Engineer: The target is a bacterial Sel1 repeat family protein: MNETPSPRPLSQAGEEDKTRLLPPAGEERVEKFRATLVGSEPPAGASLALQTLWWEAKGDWQKAHACAQKDEGLTGSIVHAYLHRKEGDLSNARYWYNRAGRPPVEGPFEDEWAALAAELLSA

The starting nanobody, numbered sequentially rather than by an antibody scheme, is: QLQLVESGGGLVQAGGSMRLSCAASRNIEHLITGWHRQAPGKQRELVAKIYYFLPDYADSVKGRFTISRDNTKNTVYLQMNSLKVEDTAVYYCAAKRGSSDKYYWGQGTQVTVSS

Predicted complex (target, then binder):
Amino acid sequence: MNETPSPRPLSQAGEEDKTRLLPPAGEERVEKFRATLVGSEPPAGASLALQTLWWEAKGDWQKAHACAQKDEGLTGSIVHAYLHRKEGDLSNARYWYNRAGRPPVEGPFEDEWAALAAELLSA
Amino acid sequence: QLQLVESGGGLVQAGGSMRLSCAASRNIEHLITGWHRQAPGKQRELVAKIYYFLPDYADSVKGRFTISRDNTKNTVYLQMNSLKVEDTAVYYCAAKRGSSDKYYWGQGTQVTVSS
């Protein structure tokens, strides 16, 4: 019996770690993805949007930007917005947020990175 | 303009430890930050850098030095353990955007390791 309850009243499908504020499977997937940053290449099979986040976290903005440009969909647009927000080009970031159908994000960059990774890994 | 101010340098015996600090005048979360050093008669060389949670080290300091960063204090740290005479140098704090070749530099702090 299992299990430590979620702090939320809502039921959770797929839960593996029960004491965290975020869904445990989502947080675990992000931590696993983050752990791959010790390597020299993105994980095999990672989407272009995930590769964007991966290269940006490695500090290779040029490779990150190239990956974002190849992804013409909404996931490409949202990671593209993140790149431009991080480089300080806020007008260009707003263009890409609008293209993704999302409000511009504020606050710590690491929080945005983790939230985007969680979303992209669940797709 | 971003300003970087180093502190914590000085004289230490070989085998000893020392911690350098670099205070930034504004938020540095979006920057690659780190430490370079220049010994007399040598080129300035990267010692350690950190971006997000990922440190990277020169081979000569791996296992002895630890870089860390506190974004809430806009401060980068270099913990130097098991110091050797060859670690003697002026240590410079550095920062840059990933998308730019422009570096911001501090004025440097002298580290002298005596035998």

Analyst: All structures and changes in binding here come from a computational model's assessment of predicted interfaces, not from measurement.

Engineer: What do H30N in the binder's CDR1 and Y52N in its CDR2 do?

Analyst: Computed binding goes up sharply. The starting design has no reliable placement on the target, but this variant settles into one. Asn30 hydrogen bonds to the backbone of target Lys86 and rests against Lys86 and Phe109. Asn52 hydrogen bonds to the target's Lys86 and Ala57 backbone. Short amides seem well suited to these polar groups, though neither mutation can be credited alone. This becomes the current lead.

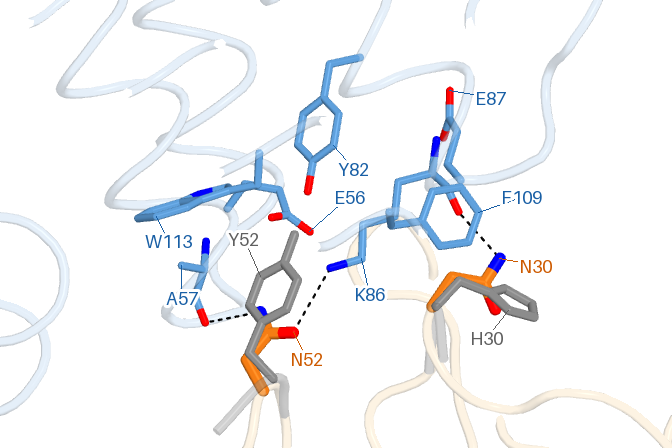
H30N and Y52N near target Ala57, Lys86 and Phe109, with old side chains gray, new ones orange and target residues blue. Throughout, dashed lines are the polar contacts of just the one model drawn; only those that persist from model to model count as bonds in the text.

Engineer: What about R97N and S99D, both in CDR3?

Analyst: Computed binding goes down a long way. In the lead, Arg97 grazes target Glu87, while Ser99 hydrogen bonds to it and lies against target Trp61. The variant has no dependable pose. An aspartate beside Glu87 could be repelled by its like charge, but that is an inference.

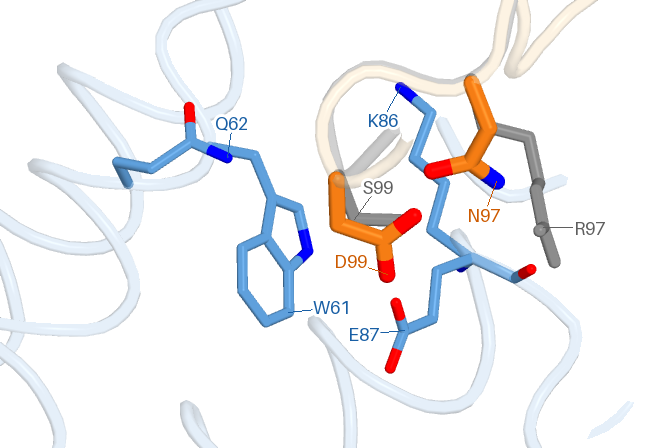
R97N and S99D overlaid on the earlier design's pose, near target Trp61 and Glu87.

Engineer: How does L54K in CDR2 fare with G98V in CDR3?

Analyst: That pair sends computed binding down. Leu54 sits against target Leu37 and Lys58, whereas Lys54 only brushes Leu37 and Ala57. Val98 meets target Trp61 more fully than glycine does. Elsewhere, binder Glu29 and Asn52 gain contacts, and binder Tyr51 loses its packing with target Ala57. Trading a hydrophobic contact for a positive charge near Lys58 may be the cost, though valine could contribute.

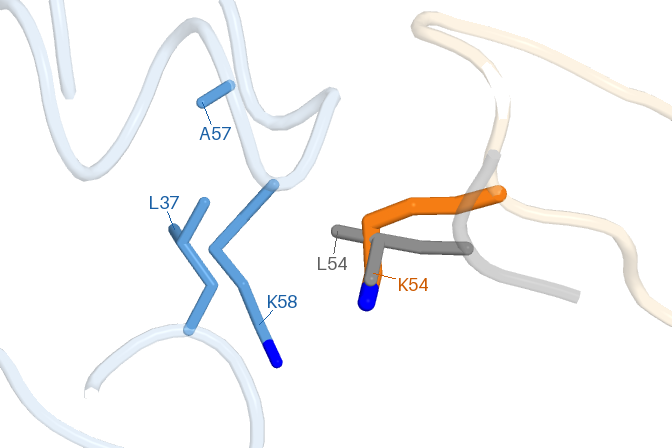
L54K beside target Leu37, Ala57 and Lys58.

Engineer: And N30E alone?

Analyst: Computed binding goes down. Glu30 still lies against target Lys86 and Phe109, but the hydrogen bond to the Lys86 backbone disappears. Asparagine can donate a hydrogen bond to a backbone carbonyl and a charged glutamate cannot, which plausibly explains the difference.

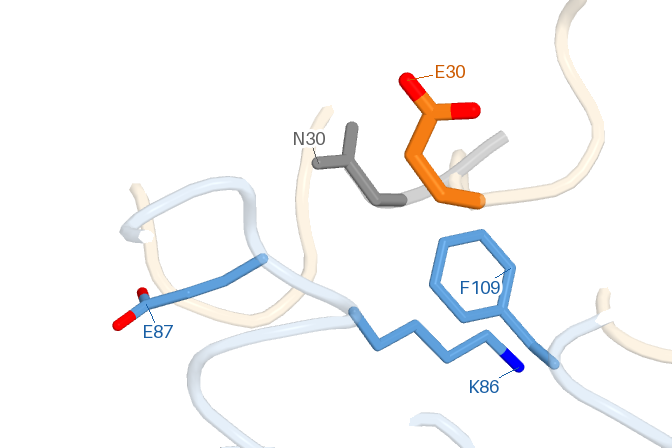
N30E with target Lys86, Glu87 and Phe109.

Engineer: What happens with L54Y?

Analyst: Computed binding goes down steeply. Where the lead has Leu54 nestled against target Leu37 and Lys58, this variant cannot be placed with confidence. The ring may fit that spot poorly, but there are no new contacts to show why.

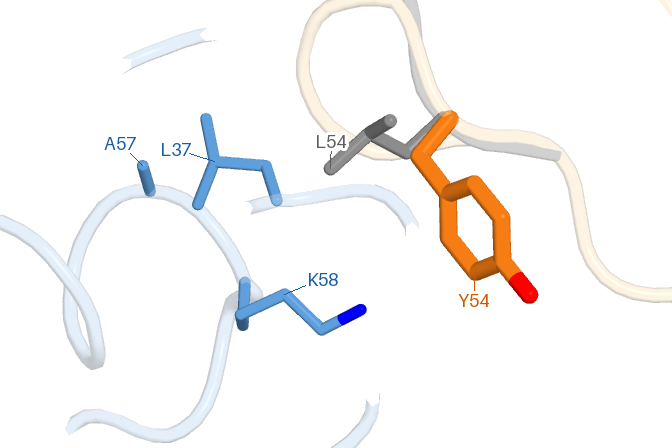
L54Y laid onto the earlier design's pose, beside target Leu37, Ala57 and Lys58.

Engineer: Suppose F53Y in CDR2 comes with R97N.

Analyst: Computed binding goes up, and both mutations join the current lead. Arg97 only skims target Glu87, while Asn97 packs against it and hydrogen bonds to its backbone. Phe53 has a faint contact with target Glu110, and Tyr53 has no consistent partner. Binder Glu29 also picks up target Pro108. The contacts point toward Asn97, whose short amide may fit more closely than arginine, but the pair does not isolate it.

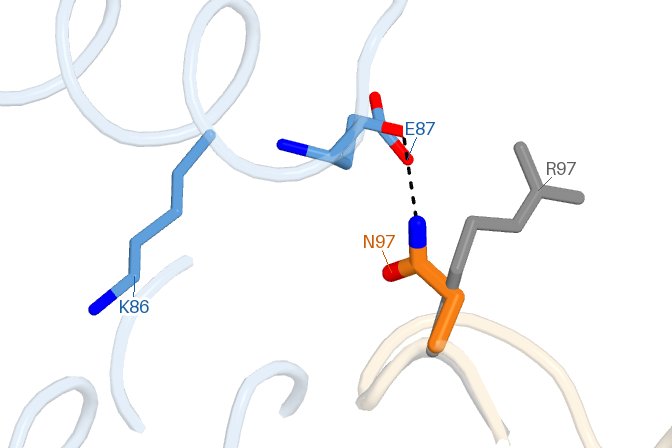
R97N next to target Lys86 and Glu87.

Engineer: What does G98A do?

Analyst: It takes computed binding up. Glycine hardly reaches target Trp61, whereas alanine's methyl group rests against it. That small hydrophobic contact, perhaps helped by a less flexible loop, appears to outweigh a lost hydrogen bond between binder Tyr51 and target Lys86. The current lead now includes Ala98.

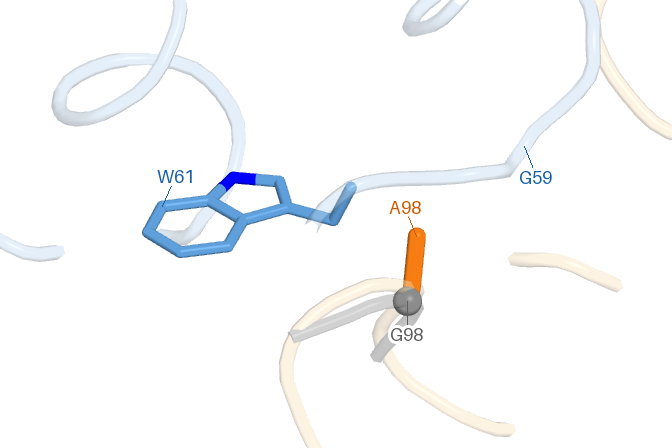
G98A with target Gly59 and Trp61.

Engineer: How about E29S in CDR1 together with N52M?

Analyst: Computed binding goes far down, and no trustworthy pose emerges. In the lead, Glu29 lies against target Pro108 and Phe109 and hydrogen bonds to the backbone of Phe109 and Glu110. Binder Asn52 bonds to target Ala57 and Lys86. Serine has less reach, and methionine cannot reproduce the amide's hydrogen bonds, so either could contribute.

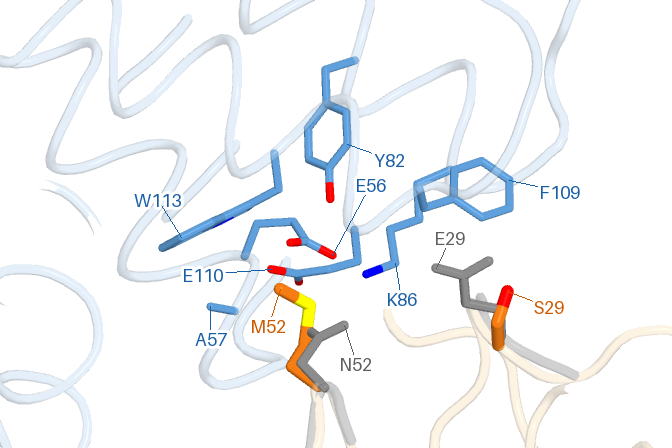
E29S and N52M overlaid on the earlier design's pose, near target Ala57, Lys86, Phe109 and Glu110.

Engineer: And E29Y with S99R?

Analyst: Here computed binding goes down. The binder shifts, and Tyr29 keeps only the packing with target Phe109, giving up Pro108 and the backbone hydrogen bonds. Arg99 still contacts target Trp61 and Glu87, with a salt bridge to Glu87 replacing serine's hydrogen bond. Pairing those charges is apparently not enough to offset the other changes.

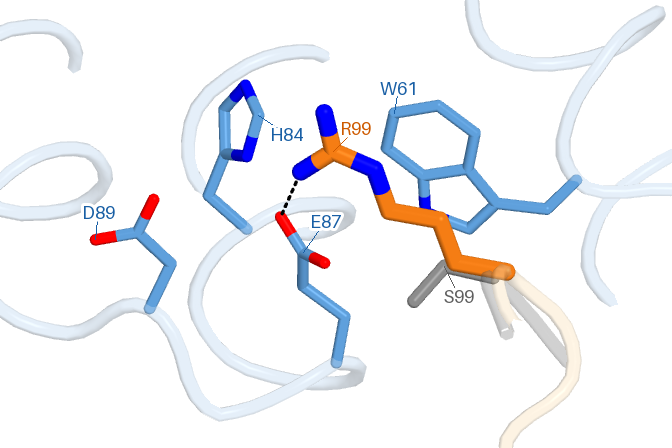
S99R among target Trp61, His84, Glu87 and Asp89.

Engineer: What comes of N52Y plus A98S?

Analyst: Computed binding goes down heavily. Tyr52 gives up asparagine's hydrogen bonds to target Ala57 and Lys86. In an altered pose, it bonds to target Arg34 and lies against Leu37, Ala57, Glu110 and Trp113. Ser98 meets target Gly59 instead of Trp61, and binder Glu29 ends up near the like charge of target Glu110. The bulky ring may force a poorer arrangement despite its many contacts, although serine's share is unresolved.

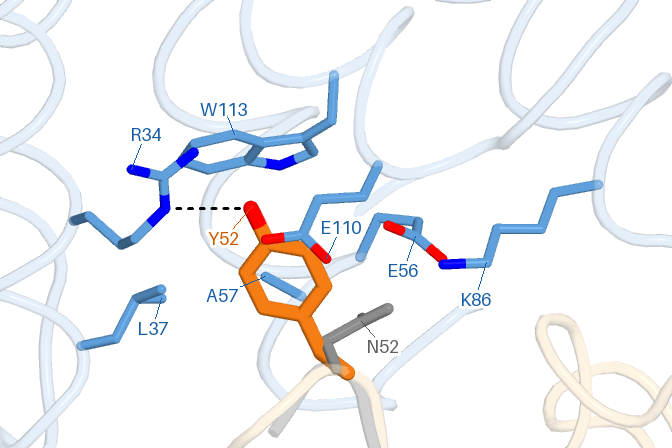
N52Y with target Arg34, Leu37, Ala57, Lys86, Glu110 and Trp113.

Engineer: What about Y51K and L54I, both in CDR2?

Analyst: Computed binding goes down by a wide margin, leaving the binder's placement uncertain. The lead's Tyr51 hydrogen bonds to target Glu56 and spreads across Glu56, Ala57, Gly59 and Lys86. Lysine lacks that broad ring and would bring a positive charge near Lys86. Isoleucine branches closer to the backbone than leucine and might also fit target Leu37 and Lys58 less well.

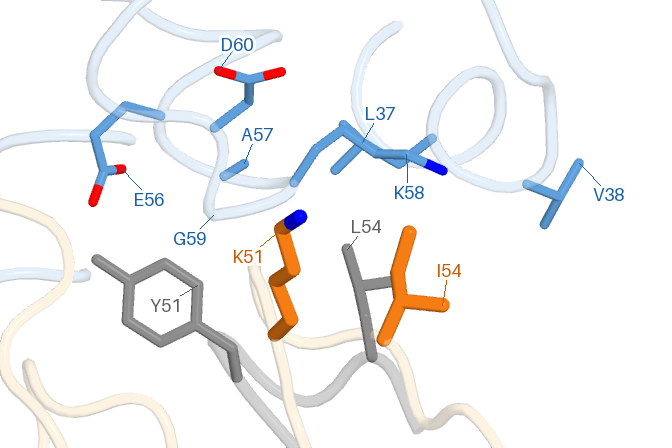
Y51K and L54I laid onto the earlier design's pose, near target Leu37, Glu56, Ala57 and Lys58.

Engineer: What if neighboring residues trade places, with Y51N and N52Y?

Analyst: The swap drives computed binding sharply down. Asn51 hydrogen bonds to target Lys86 and the backbone of Glu56 and Ala57, but lacks tyrosine's packing. Tyr52 loses asparagine's bonds and, as the binder moves, joins binder Tyr53 against target Glu110. This suggests that the ring and the amide each need their own position.

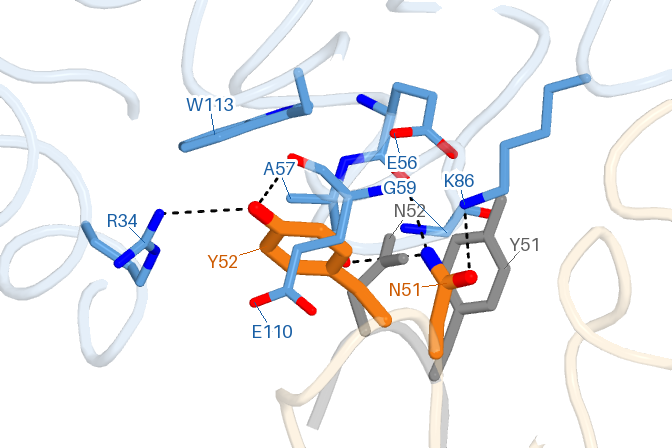
Y51N and N52Y near target Glu56, Ala57, Lys86 and Glu110.

Engineer: How does L54Y behave on the current lead?

Analyst: Computed binding goes down. This time there is a pose to inspect: Tyr54 keeps leucine's contact with target Leu37 but loses Lys58, and binder Tyr51 no longer packs against target Ala57. Tyrosine falls behind in both backgrounds, so leucine's smaller, aliphatic shape probably suits this patch better.

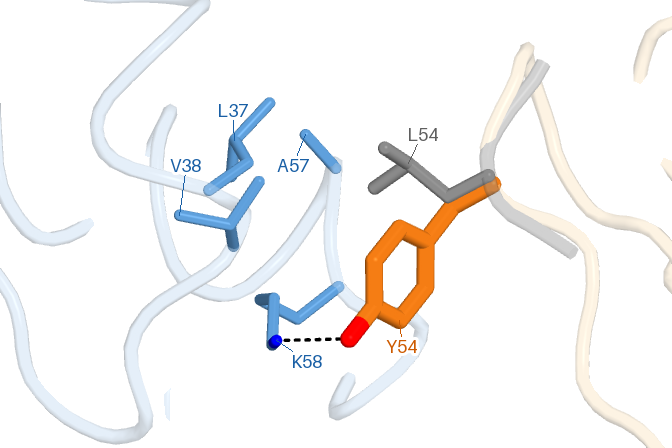
L54Y with target Leu37, Val38, Ala57 and Lys58.

Engineer: And A98M?

Analyst: With methionine, computed binding goes down. Met98 retains alanine's contact with target Trp61 and adds Glu56 and Gly59, while binder Tyr51 regains its hydrogen bond to target Lys86. The contacts alone do not explain the decline. Crowding, or the cost of immobilizing a long side chain, is a possibility.

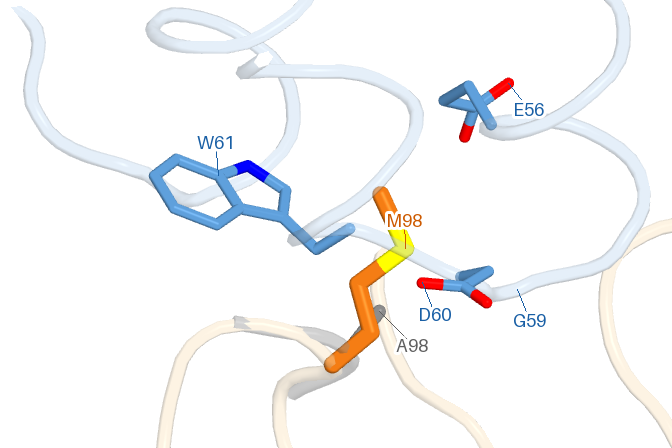
A98M beside target Glu56, Gly59 and Trp61.

Engineer: What do E29S and N30P do together?

Analyst: They bring computed binding down. Ser29 only grazes target Lys86 and Phe109, without glutamate's backbone hydrogen bonds. Pro30 preserves the packing against those two residues but cannot donate asparagine's hydrogen bond. The pose moves, and binder Tyr51 bonds to target Lys86, seemingly too little to replace CDR1's hold on the target backbone.

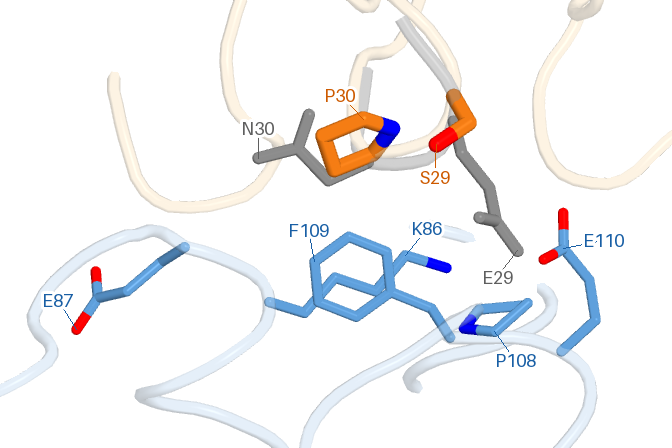
E29S and N30P near target Lys86, Pro108, Phe109 and Glu110.

Engineer: How about E29D with N97R?

Analyst: Computed binding is essentially unchanged, and the current lead stays. In a shifted pose, Asp29 keeps only the packing with target Phe109, losing Pro108 and the backbone bonds. Arg97 hydrogen bonds to the backbone of target Glu87 without asparagine's packing. The contacts do not explain why these losses cost so little, which cautions against calling binder Glu29 or Asn97 indispensable.

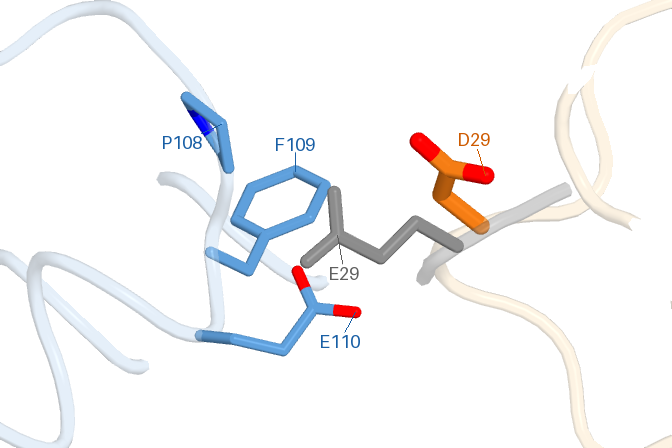
E29D with target Pro108, Phe109 and Glu110.

Engineer: And N97R with S99W?

Analyst: Computed binding goes down markedly. The binder repositions, and Arg97 has no lasting contact where Asn97 holds target Glu87. Trp99 lies against target Trp61 and Glu87 but lacks serine's hydrogen bond. Both positions thus lose their bonds to Glu87, possibly because the large ring displaces the loop.

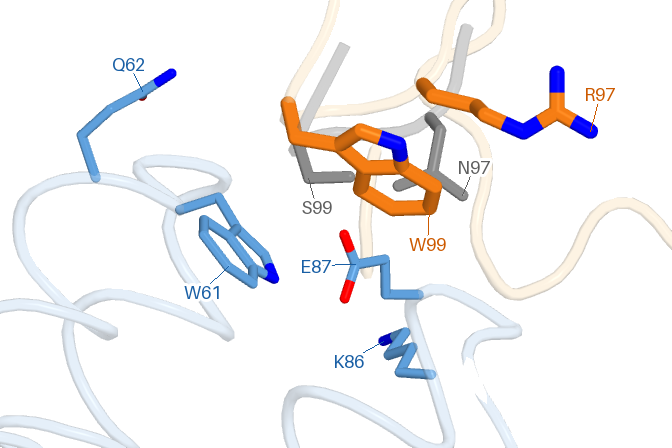
N97R and S99W near target Trp61, Gln62, Lys86 and Glu87.

Engineer: What does S99N do by itself?

Analyst: Computed binding goes down. Asn99 still touches target Trp61 and hydrogen bonds to Glu87, but it no longer packs against that glutamate. Serine's compact hydroxyl seems to allow the bond and a close fit at once.

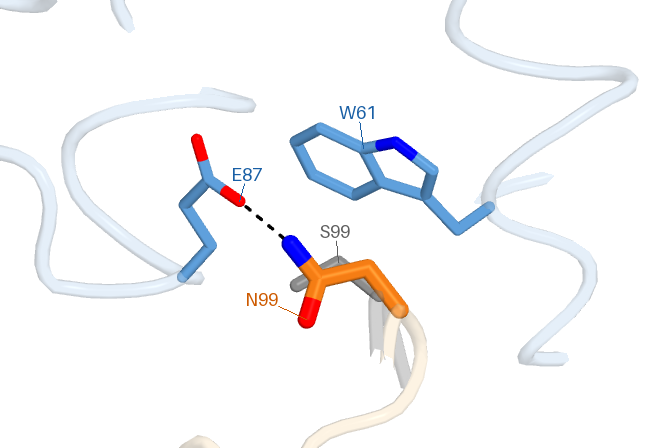
S99N beside target Trp61 and Glu87.

Engineer: What about N30Q with A98V?

Analyst: For that pair, computed binding goes down a great deal. Gln30 keeps asparagine's contacts with target Lys86 and Phe109, Val98 touches target Gly59 as well as Trp61, and binder Tyr51 gains a hydrogen bond to Lys86. However, packing is lost between binder Glu29 and target Pro108, and between binder Asn97 and target Glu87. Extra bulk may disturb these neighbors, though the contacts hardly account for so large a drop.

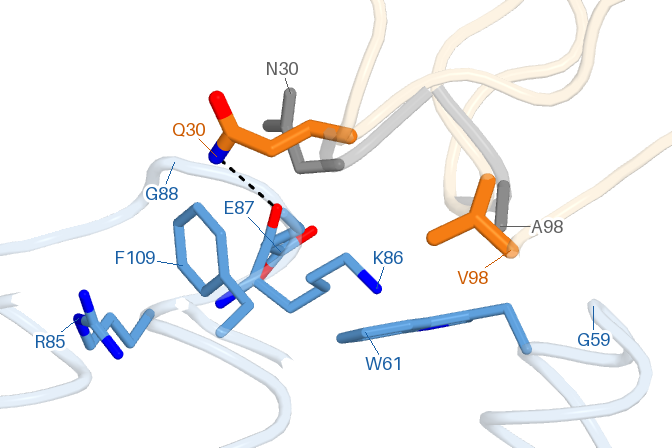
N30Q and A98V with target Gly59, Trp61, Lys86 and Phe109.

Engineer: Which design ranks highest overall?

Analyst: The lead carrying H30N, Y52N, F53Y, R97N and G98A, with a confidently predicted interface and computed binding far above the start. Its sequence is: QLQLVESGGGLVQAGGSMRLSCAASRNIENLITGWHRQAPGKQRELVAKIYNYLPDYADSVKGRFTISRDNTKNTVYLQMNSLKVEDTAVYYCAAKNASSDKYYWGQGTQVTVSS

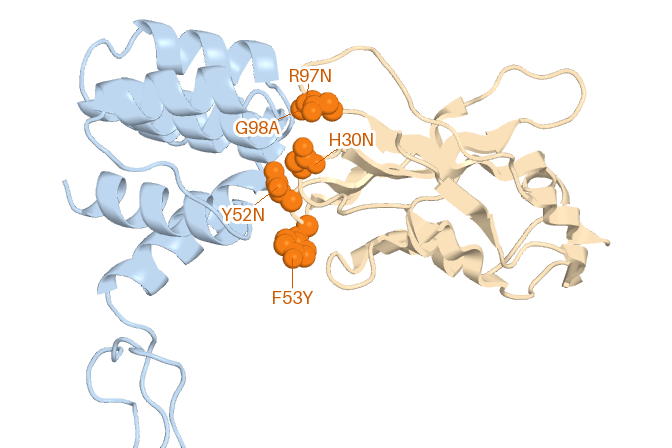
The whole final complex, with the target pale blue, the binder pale orange and side chains that differ from the start as orange spheres.

Engineer: What does this target want from a binder?

Analyst: The predictions favor compact polar side chains that reach the target's backbone, supported by closely fitted packing. In CDR1, that means Asn30 bonding to target Lys86. Beside it, Glu29 engages the target's Pro108 to Glu110 stretch, although aspartate is tolerated there when paired with binder Arg97.

In CDR2, they favor the ring of Tyr51 across target Glu56, Ala57, Gly59 and Lys86, the amide of Asn52 bridging target Ala57 and Lys86, and aliphatic Leu54 against target Leu37 and Lys58. Binder Tyr53 has no clear role at the interface.

In CDR3, they favor small residues around target Trp61 and Glu87: Asn97 for the glutamate's backbone, Ala98 for a methyl group against the tryptophan, and Ser99 to touch both.

Single mutations argue against glutamate at binder position 30, tyrosine at 54, glycine or methionine at 98, and asparagine at 99. Paired mutations suggest, less firmly, avoiding bulk at 52, bulk or charge at 99, and loss of the ring at 51. On this surface, close fit appears to matter more for predicted binding than added contacts do.